# Mutating an antibody Fv against an Actinomycetes general stress protein

The target is the general stress protein FMN-binding split barrel domain-containing protein from Actinomycetes.

Target sequence: MDKHTTPAEHAANLDDLIKGQRFVMFTTRDADGALTSRPMTIAEREESVFRFITQGDNDVSTQSDGQQVNLSLMDGSAYVSMSGTGRVERDTAKKRELWNRIQEAYAGDAEDPANVILEVNVNTAEYWDGGSQVATLIGLAKAAVTGERPDQGEHGTVQL

Starting Fv, numbered sequentially along each chain: VH: QVQLVQSGAEVKKPGASVKVSCKASGYTSTLNLVNWMRQAPGQGLEWMGWIVAKDNSTTYADKFQGRVTFTLDTSISTAYMELSRLRSDDTAVYYCARPMPEIGLVLQYWGQGTLVTVSS VL: DVVMTQSPLSLPVTLGQPASISCRSSQSLLDRNGFNFLHWYLQKPGQSPQLLIYLASNRASGVPDRFSGSGSGTDFTLKISRVEAEDVGVYYCMQVFELPYTFGQGTKLEIK

Structure prediction before any mutation:
């Protein structure tokens, strides 16, 4: 029973996997070029933009600002990998807006200059379900798909 | 770096109450989620509960329900823990702690502790 | 309540040698997203507890890389690859999976 999954259906499937998730593994490149990861609470997701609350002087902030980063997560047997560009937002008015929208009790104080918003604008996502890669999406807001269903483990991910 | 500074040591008689303060200092900051723990002499750590700054909701460990009250004064960035009907086994060092901004379940910032001694 | 059991309770170690501390929970601390809700703290003599490891394996800021955490579900391990004099104190694991949050009994690390 073959129905070709549309780009919009892949985006919806990806949204279902991400929806309700509290944490991602957040991967950055350090000064030595090594990739390091730590868990980060998702403060807010708006389409392809993921927002995190953190401190501006820590490794994740300094390694993310203007840099490529990766966010990954799992849900049961499904896995998601998202690539994007990080940006540190320090503006107090924008911090107040976010603090007013989020429900997390640990959000801290928007007025504290040590607290920053770390935004990740995701441009590419891949997901696997049941151990097989299902799709690669480029431009999550546009729901573009470039991957094919894996055939016996010989298919790869297309990246732009 | 946020510093949590607690009120000084107290000596109380059984049946009295004690109120311990915990003030955030270093940078201007509003309290977010304040946890309270205690440690009896020579013993391990025990979680007492928390208070949420956003809505003042409280959660108390069952052992302390009915005897403990957490409050906040956000205008001075200070949390309070009041324990009533004190017993000798309430002798302990009491700590406040706040989470790291990234993960609210991870207590990174601790006060220096307040010794409360309950003796007849 | 989740019971946290540490082993050993007393750990004399020669300077420069490795140390390993076990923490076992009475129920799984692993959530559906693959995170283990277990932290490690060090309480140096006369000090407040300080965070070493969070979510089983992530070093807190400023913690030397000789400290590492591992394990999943009900069994967790804190390792120190080479013990230094400043590592003396009592180590606690803490679960934050289910209320009330609970600590292990502590492991006192001493230089012998």
């Amino acid at each position: 029973m073959d129905k070709h999954t549309t780009p919009a259906e892949h985006a919806a499937n990806l949204d279902d996997l991400i929806k309700g998730q509290r944490f991602v593994m957040f991967t950055t490149r350090d000064a030595d070029g090594a990739l390091t990861s730590r868990p980060m609470t998702i403060a807010e997701r708006e389409e392809s933009v993921f927002r995190f609350i953190t401190q501006g002087d820590n490794d994740v902030s300094t390694q993310s600002d203007g840099q490529q980063v990766n966010l990954s997560l799992m849900d049961g047997s499904a896995y998601v990998s998202m690539s994007g560009t990080g940006r540190v937002e320090r503006d107090t008015a924008k911090k107040r807006e976010l603090w007013n929208r989020i429900q997390e009790a640990y959000a801290g104080d928007a007025e504290d200059p040590a607290n920053v918003i770390l935004e990740v604008n995701v441009n590419t996502a891949e997901y696997w379900d049941g151990g097989s890669q299902v799709a690669t999406l480029i431009g999550l807001a546009k729901a573009a798909v470039t991957g094919e269903r894996p055939d016996q483990g010989e298919h790869g991910t297309v990246q732009l | 770096q946020v510093q949590l500074v607690q009120s000084g040591a107290e000596v109380k008689k059984p049946g009295a109450s004690v109120k311990v303060s915990c003030k955030a200092s270093g940078y201007t900051s509003t309290l977010n989620l304040v946890n309270w723990m205690r440690q009896a002499p020579g013993q391990g750590l025990e979680w007492m509960g928390w208070i949420v700054a956003k809505d003042n909701s409280t959660t108390y460990a069952d052992k302390f329900q009915g005897r403990v009250t957490f409050t906040l004064d956000t205008s001075i960035s200070t949390a309070y823990m009041e324990l009533s009907r004190l017993r000798s086994d309430d002798t302990a060092v009491y700590y406040c702690a706040r989470p790291m901004p990234e993960i609210g379940l991870v207590l990174q910032y601790w006060g220096q502790g307040t010794l409360v001694t309950v003796s007849s | 309540d989740v019971v946290m059991t540490q082993s050993p309770l007393s750990l004399p170690v020669t300077l420069g040698q490795p140390a390993s501390i076990s923490c076992r929970s009475s129920q799984s601390l692993l959530d559906r997203n693959g995170f283990n809700f277990l932290h490690w703290y060090l309480q140096k003599p006369g000090q407040s507890p300080q965070l070493l490891i969070y979510l089983a394996s992530n070093r807190a800021s400023g913690v030397p890389d000789r400290f590492s955490g591992s394990g999943s579900g009900t069994d967790f391990t804190l390792k120190i690859s080479r013990v230094e004099a400043e590592d003396v104190g009592v180590y606690y694991c803490m679960q934050v999976f289910e209320l009330p949050y609970t600590f292990g009994q502590g492991t006192k690390l001493e230089i012998k």

All structures and binding changes here are computed predictions, not laboratory measurements.

## Light-chain N33R

With light-chain N33R, in CDR-L1, the Fv is expected to be a stronger binder. The starting design cannot be placed reliably on the target, whereas the arginine hydrogen-bonds to the backbone of target K19 and Q21. Its long reach may help anchor the loop. This variant becomes the working design.

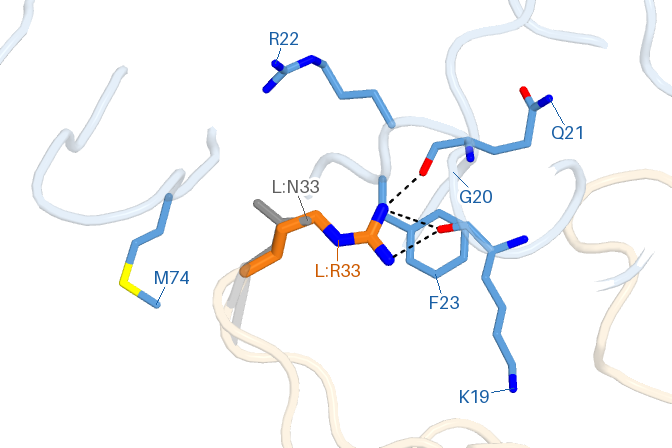
Light-chain N33R near target K19 and Q21, with the old binder laid onto the new pose (old side chain gray, new orange, target blue). Only one of the repeated predictions is pictured each time, with dashes for its possible hydrogen bonds; the text goes by what most predictions agree on, which may be fewer bonds.

## Heavy-chain T30N + light-chain R33N

Heavy-chain T30N + light-chain R33N is expected to give a weaker binder. Heavy-chain position 30 rests against target D109 either way. The restored light-chain asparagine trades arginine's backbone bonds for hydrogen bonds to target Q21 and the M74 backbone. The first variant suggests that this reversal contributes to the loss, and neither mutation is kept.

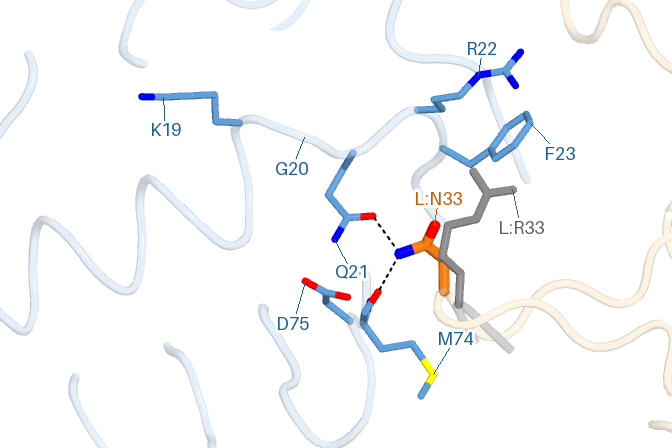
Light-chain R33N beside target K19, Q21 and M74.

## Heavy-chain P101S

Heavy-chain P101S, in CDR-H3, is predicted to make a much weaker binder. Proline lies against target Q55, and with serine the binding position becomes uncertain. A small polar residue may give up useful nonpolar contact and loosen the loop, so proline stays.

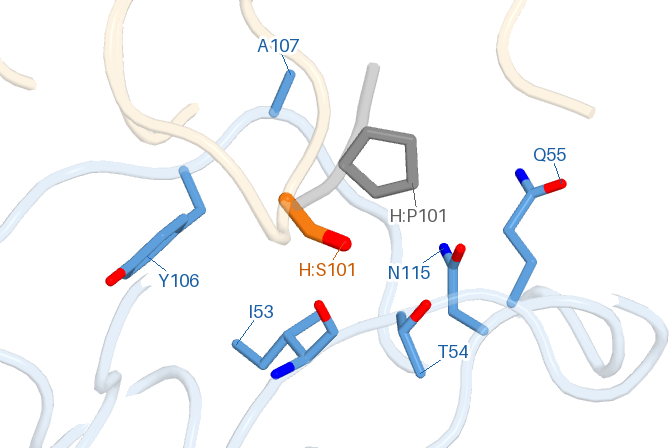
Heavy-chain P101S with target I53, T54 and Q55.

## Heavy-chain K54R

A much weaker binder is expected from heavy-chain K54R, which is discarded. The CDR-H2 lysine hydrogen-bonds to the backbone of target I102, while the arginine variant has no reliable placement. Both residues are positive, so the broader guanidinium group may simply fit poorly.

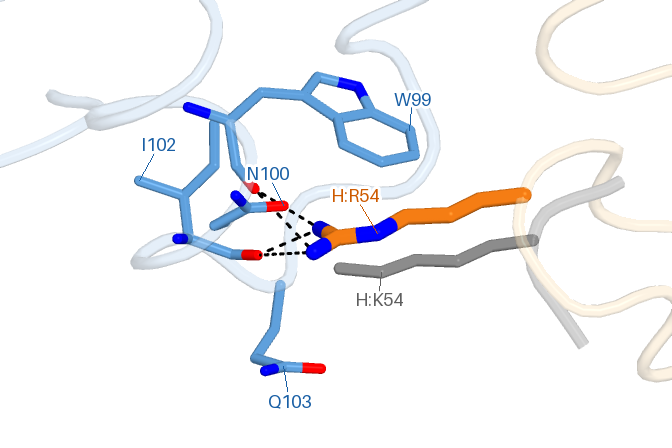
Heavy-chain K54R near target W99 and I102.

## Heavy-chain T30N + light-chain R33P + F97I

Combining heavy-chain T30N + light-chain R33P + F97I yields a much weaker predicted binder, and the working design stands. Originally, heavy-chain T30 meets target D109, and light-chain R33 and the F97 backbone both bond to target K19. The new contacts are uncertain. Proline cannot donate hydrogen bonds, a plausible cost, though its effect is not isolated.

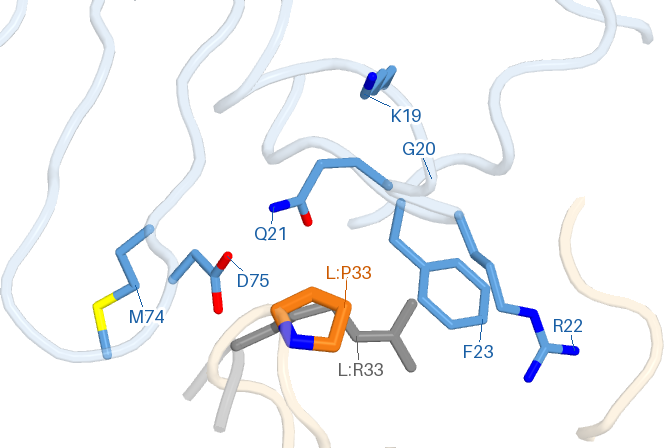
Light-chain R33P beside target K19 and Q21.

## Heavy-chain L33M + T59W + E102S

Heavy-chain L33M + T59W + E102S is expected to be a far weaker binder and is dropped. In the working design, the leucine contacts target Y106, the threonine contacts target A11, and the glutamate hydrogen-bonds to target T54 and N58. No dependable complex emerges for the variant. Serine is probably too short to replace glutamate's bonds, but the other mutations may also hurt.

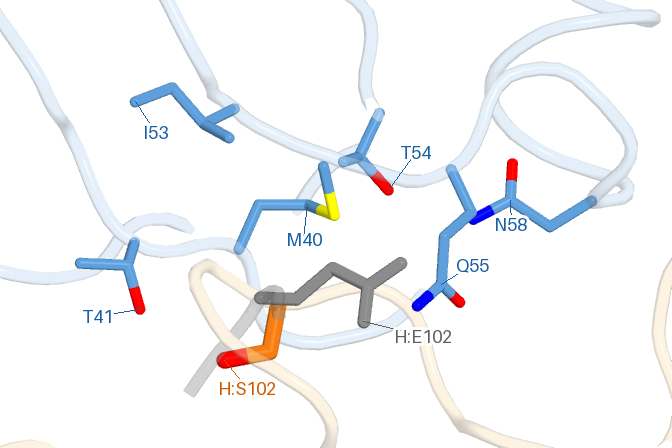
Heavy-chain E102S among target T41, T54 and N58.

## Heavy-chain L33I

On its own, heavy-chain L33I is predicted to produce a much weaker binder. The CDR-H1 leucine sits against target Y106, and isoleucine leaves the complex unresolved. Since both are hydrophobic and equal in size, the position of the branch probably matters. Leucine is retained.

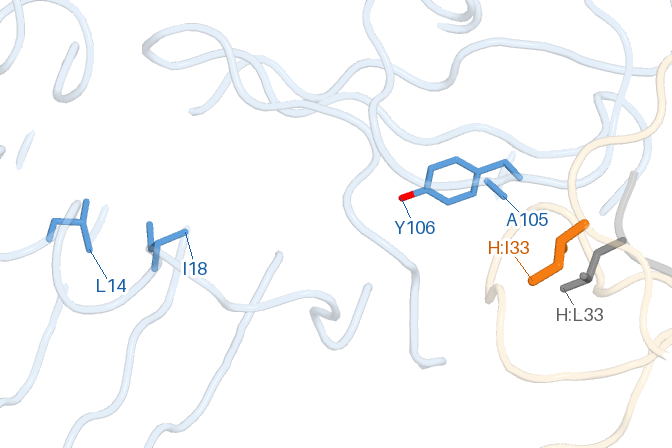
Heavy-chain L33I near target A105 and Y106.

## Light-chain R33Y + L99Y

For light-chain R33Y + L99Y, the expectation is a weaker binder, so neither is adopted. The mutations replace the arginine bonded to target K19 and Q21 and a CDR-L3 leucine touching target D15. Rigid aromatic rings may suit these polar surroundings poorly, but their contacts cannot be assigned.

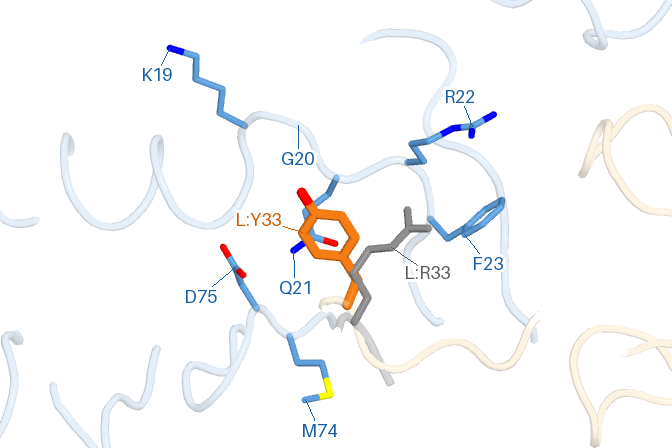
Light-chain R33Y with target K19, Q21 and M74.

## Heavy-chain I103G + light-chain R32S + V96S

Heavy-chain I103G + light-chain R32S + V96S is expected to be a much weaker binder and is set aside. The isoleucine nestles against target F23 and P39, whereas the arginine only grazes target M74 and G76, and the valine target K19. The variant's placement is uncertain. Losing isoleucine's hydrophobic contact is a likely cause, though it is not tested alone.

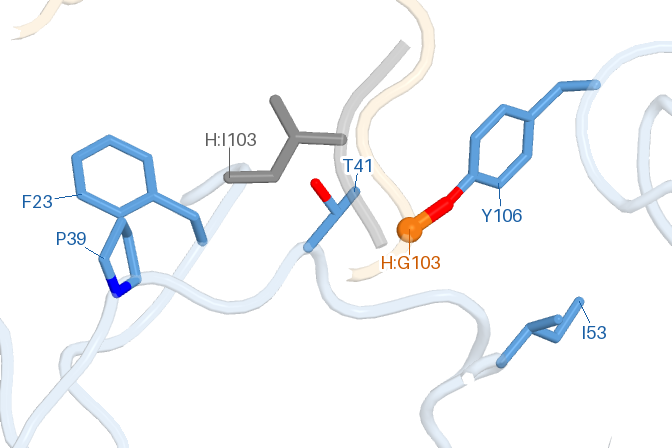
Heavy-chain I103G beside target F23 and P39.

## Heavy-chain W50F + light-chain R33Y + Y101H

The prediction for heavy-chain W50F + light-chain R33Y + Y101H is a much weaker binder. Heavy-chain W50 covers target L14, D15 and I18, and light-chain Y101 hydrogen-bonds to target D15. Smaller rings may fall short of these partners while arginine's bonds are also lost, but there is no trustworthy structure to confirm it. The working design is unchanged.

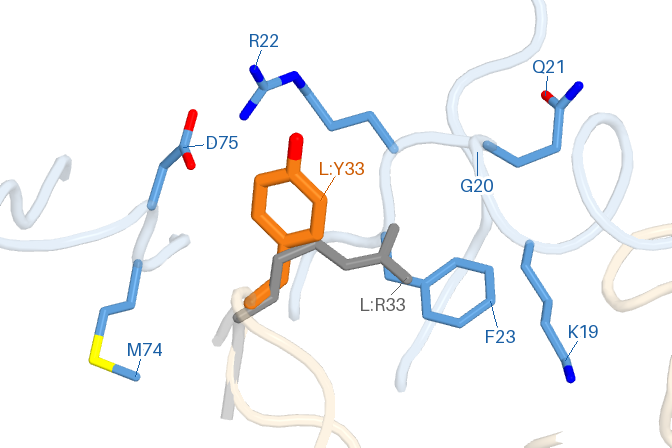
Light-chain R33Y near target K19 and Q21, with the variant laid onto the earlier pose.

## Heavy-chain S57T + P99N

Heavy-chain S57T + P99N gives a far weaker predicted binder and is not kept. The serine has no steady target partner, the proline only brushes target Y106, and the variant cannot be positioned reliably. Contacts do not explain this loss, although proline may help shape CDR-H3.

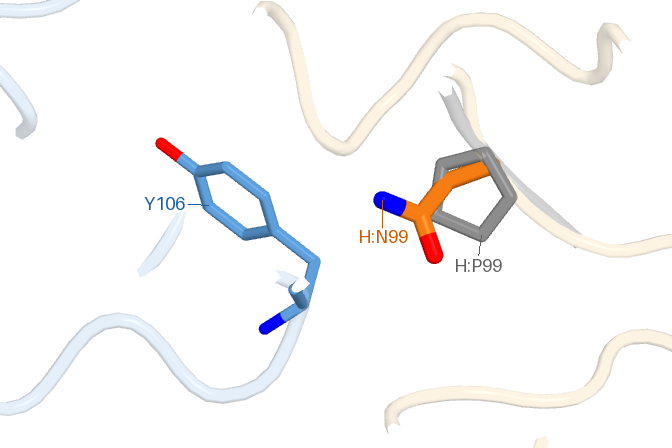
Heavy-chain P99N near target Y106, with the variant laid onto the earlier pose.

## Heavy-chain T30L

With heavy-chain T30L, the Fv is expected to be a much weaker binder. Threonine rests on target D109, while leucine's contacts are undetermined. A larger, wholly nonpolar side chain may be unwelcome beside that carboxylate. Threonine stays.

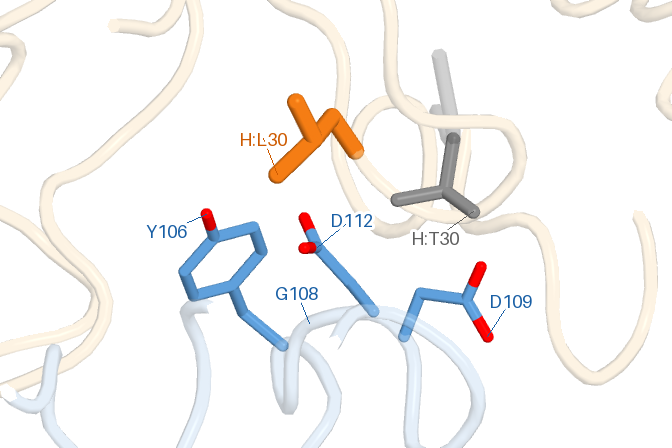
Heavy-chain T30L with target G108, D109 and D112.

## Light-chain F97W

Light-chain F97W is predicted to be a far weaker binder and is discarded. This CDR-L3 residue bonds to target K19 through its own backbone, as tryptophan could too, so that contact does not explain the result. Extra bulk might distort the loop, but the variant's binding geometry is unclear.

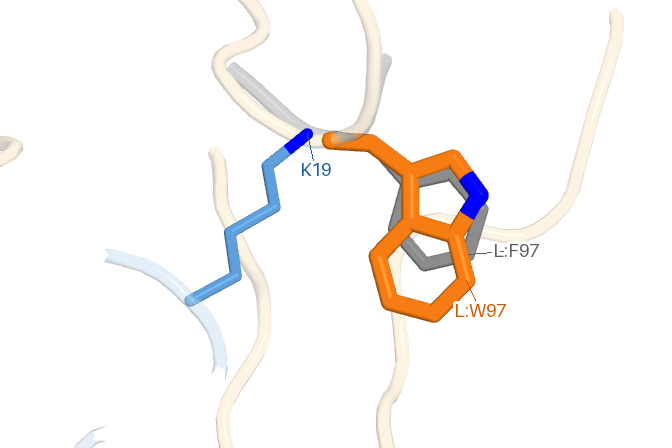
Light-chain F97W near target K19, with the variant laid onto the earlier pose.

## Heavy-chain V52I + light-chain V96T

A much weaker binder is predicted for heavy-chain V52I + light-chain V96T. The heavy-chain valine contacts target L14, and the light-chain valine skims target K19. Either added bulk at the first or added polarity at the second could explain why no well-defined complex emerges. Both valines remain.

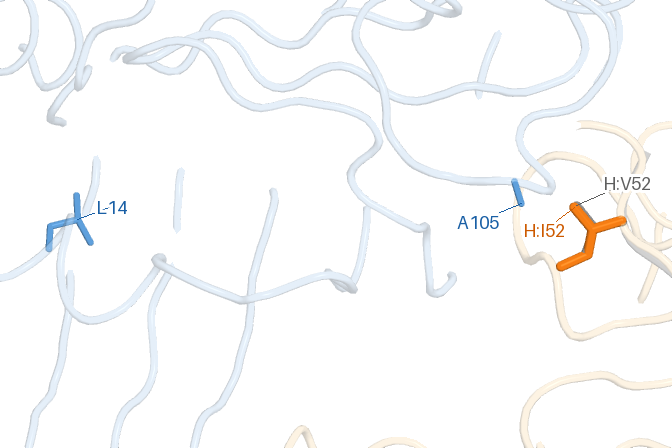
Heavy-chain V52I with target L14 and A105.

## Heavy-chain T28V + light-chain R32S + R33Q

Heavy-chain T28V + light-chain R32S + R33Q is expected to be a much stronger binder and becomes the working design.

Where light-chain R32 only grazed the target, serine hydrogen-bonds to target D75 and pairs backbone to backbone with target G76. Light-chain Q33 gives up arginine's backbone bonds, but lies against target Q21 and M74 and hydrogen-bonds to Q21 and the backbone of target R22 and F23. Shorter, neutral side chains may let CDR-L1 settle closer.

Heavy-chain V28 touches target D112 more lightly than threonine did, and heavy-chain K54 gains a bond to the target W99 backbone. The contacts point toward CDR-L1, but no mutation is isolated. R32S also appeared in a much weaker predicted binder, so its companions evidently matter.

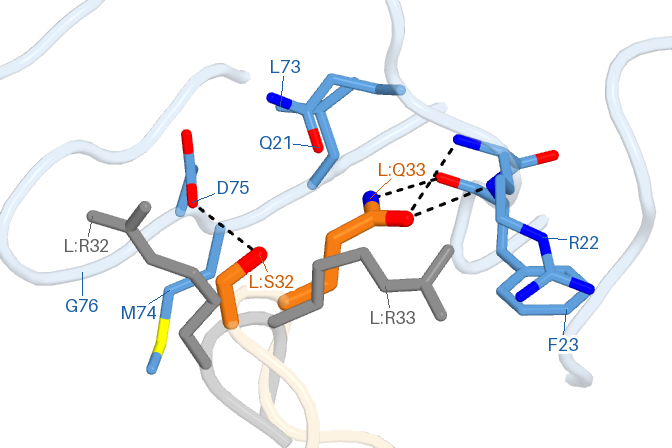
Light-chain R32S + R33Q among target Q21, R22, F23, M74, D75 and G76.

## Heavy-chain P101V + light-chain G34R

Adding heavy-chain P101V + light-chain G34R is expected to give a stronger binder, and both are carried forward. Valine exchanges proline's contact with target Q55 for I53 and T54. Unlike the serine tried earlier, it preserves nonpolar bulk, which may be what this position needs.

Light-chain G34 scarcely reached target M74. Arginine lies along it and hydrogen-bonds to target Y79 and the G76 backbone. Elsewhere, heavy-chain E102 gains contact with target M40, while heavy-chain Y27 loses target P113. Either mutation, or both, could supply the gain.

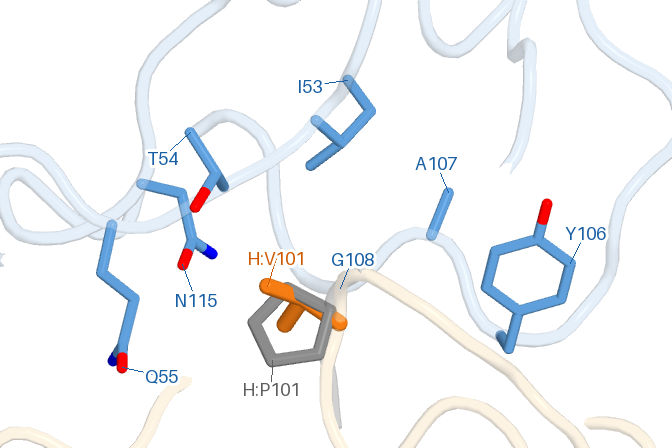
Heavy-chain P101V beside target I53, T54 and Q55.

## The resulting design

The best design overall carries heavy-chain T28V + P101V and light-chain R32S + N33Q + G34R. It is expected to be a much stronger binder than the starting Fv, and its interface is confidently modelled.

Final Fv: VH: QVQLVQSGAEVKKPGASVKVSCKASGYVSTLNLVNWMRQAPGQGLEWMGWIVAKDNSTTYADKFQGRVTFTLDTSISTAYMELSRLRSDDTAVYYCARPMVEIGLVLQYWGQGTLVTVSS VL: DVVMTQSPLSLPVTLGQPASISCRSSQSLLDSQRFNFLHWYLQKPGQSPQLLIYLASNRASGVPDRFSGSGSGTDFTLKISRVEAEDVGVYYCMQVFELPYTFGQGTKLEIK

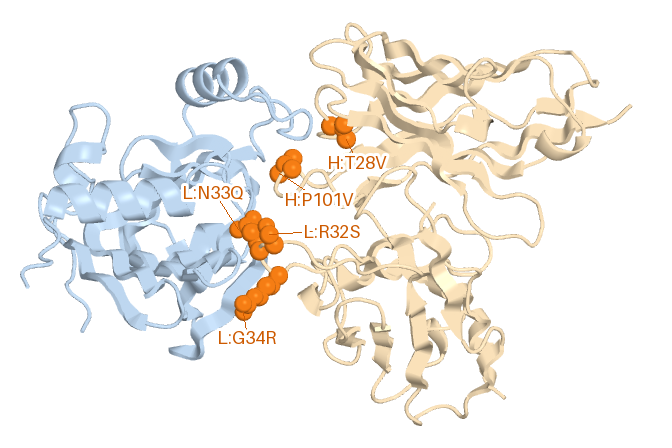
The final complex, with the target pale blue, the binder pale orange and side chains that differ from the start as orange spheres.

## What this target wants from a binder

In CDR-L1, the predictions favor polar side chains that hydrogen-bond to target segments 21–23 and 74–79, often to the backbone. These are a small serine at light-chain 32, glutamine at 33 and a long arginine at 34, with light-chain D31 forming a salt bridge to target R22.

They also favor hydrophobic cover for target F23, M25 and P39, shared among light-chain F35, F37, Y54 and L55 and heavy-chain I103. In the heavy chain, a compact nonpolar residue suits position 101, E102 bonds to target T41, T54 and N58, and K54 bonds to the backbone of target W99 and I102. Heavy-chain T30, N32 and V52 hold the target loop spanning A105 to D109.

The clearest things to avoid are the single mutations predicted to weaken binding sharply: serine at heavy-chain 101, altered branching at heavy-chain 33, and larger side chains at heavy-chain 30 and 54 or light-chain 97. Shortening heavy-chain E102 or I103, or placing proline or tyrosine at light-chain 33, also looks unfavorable, though that evidence comes only from combined mutations.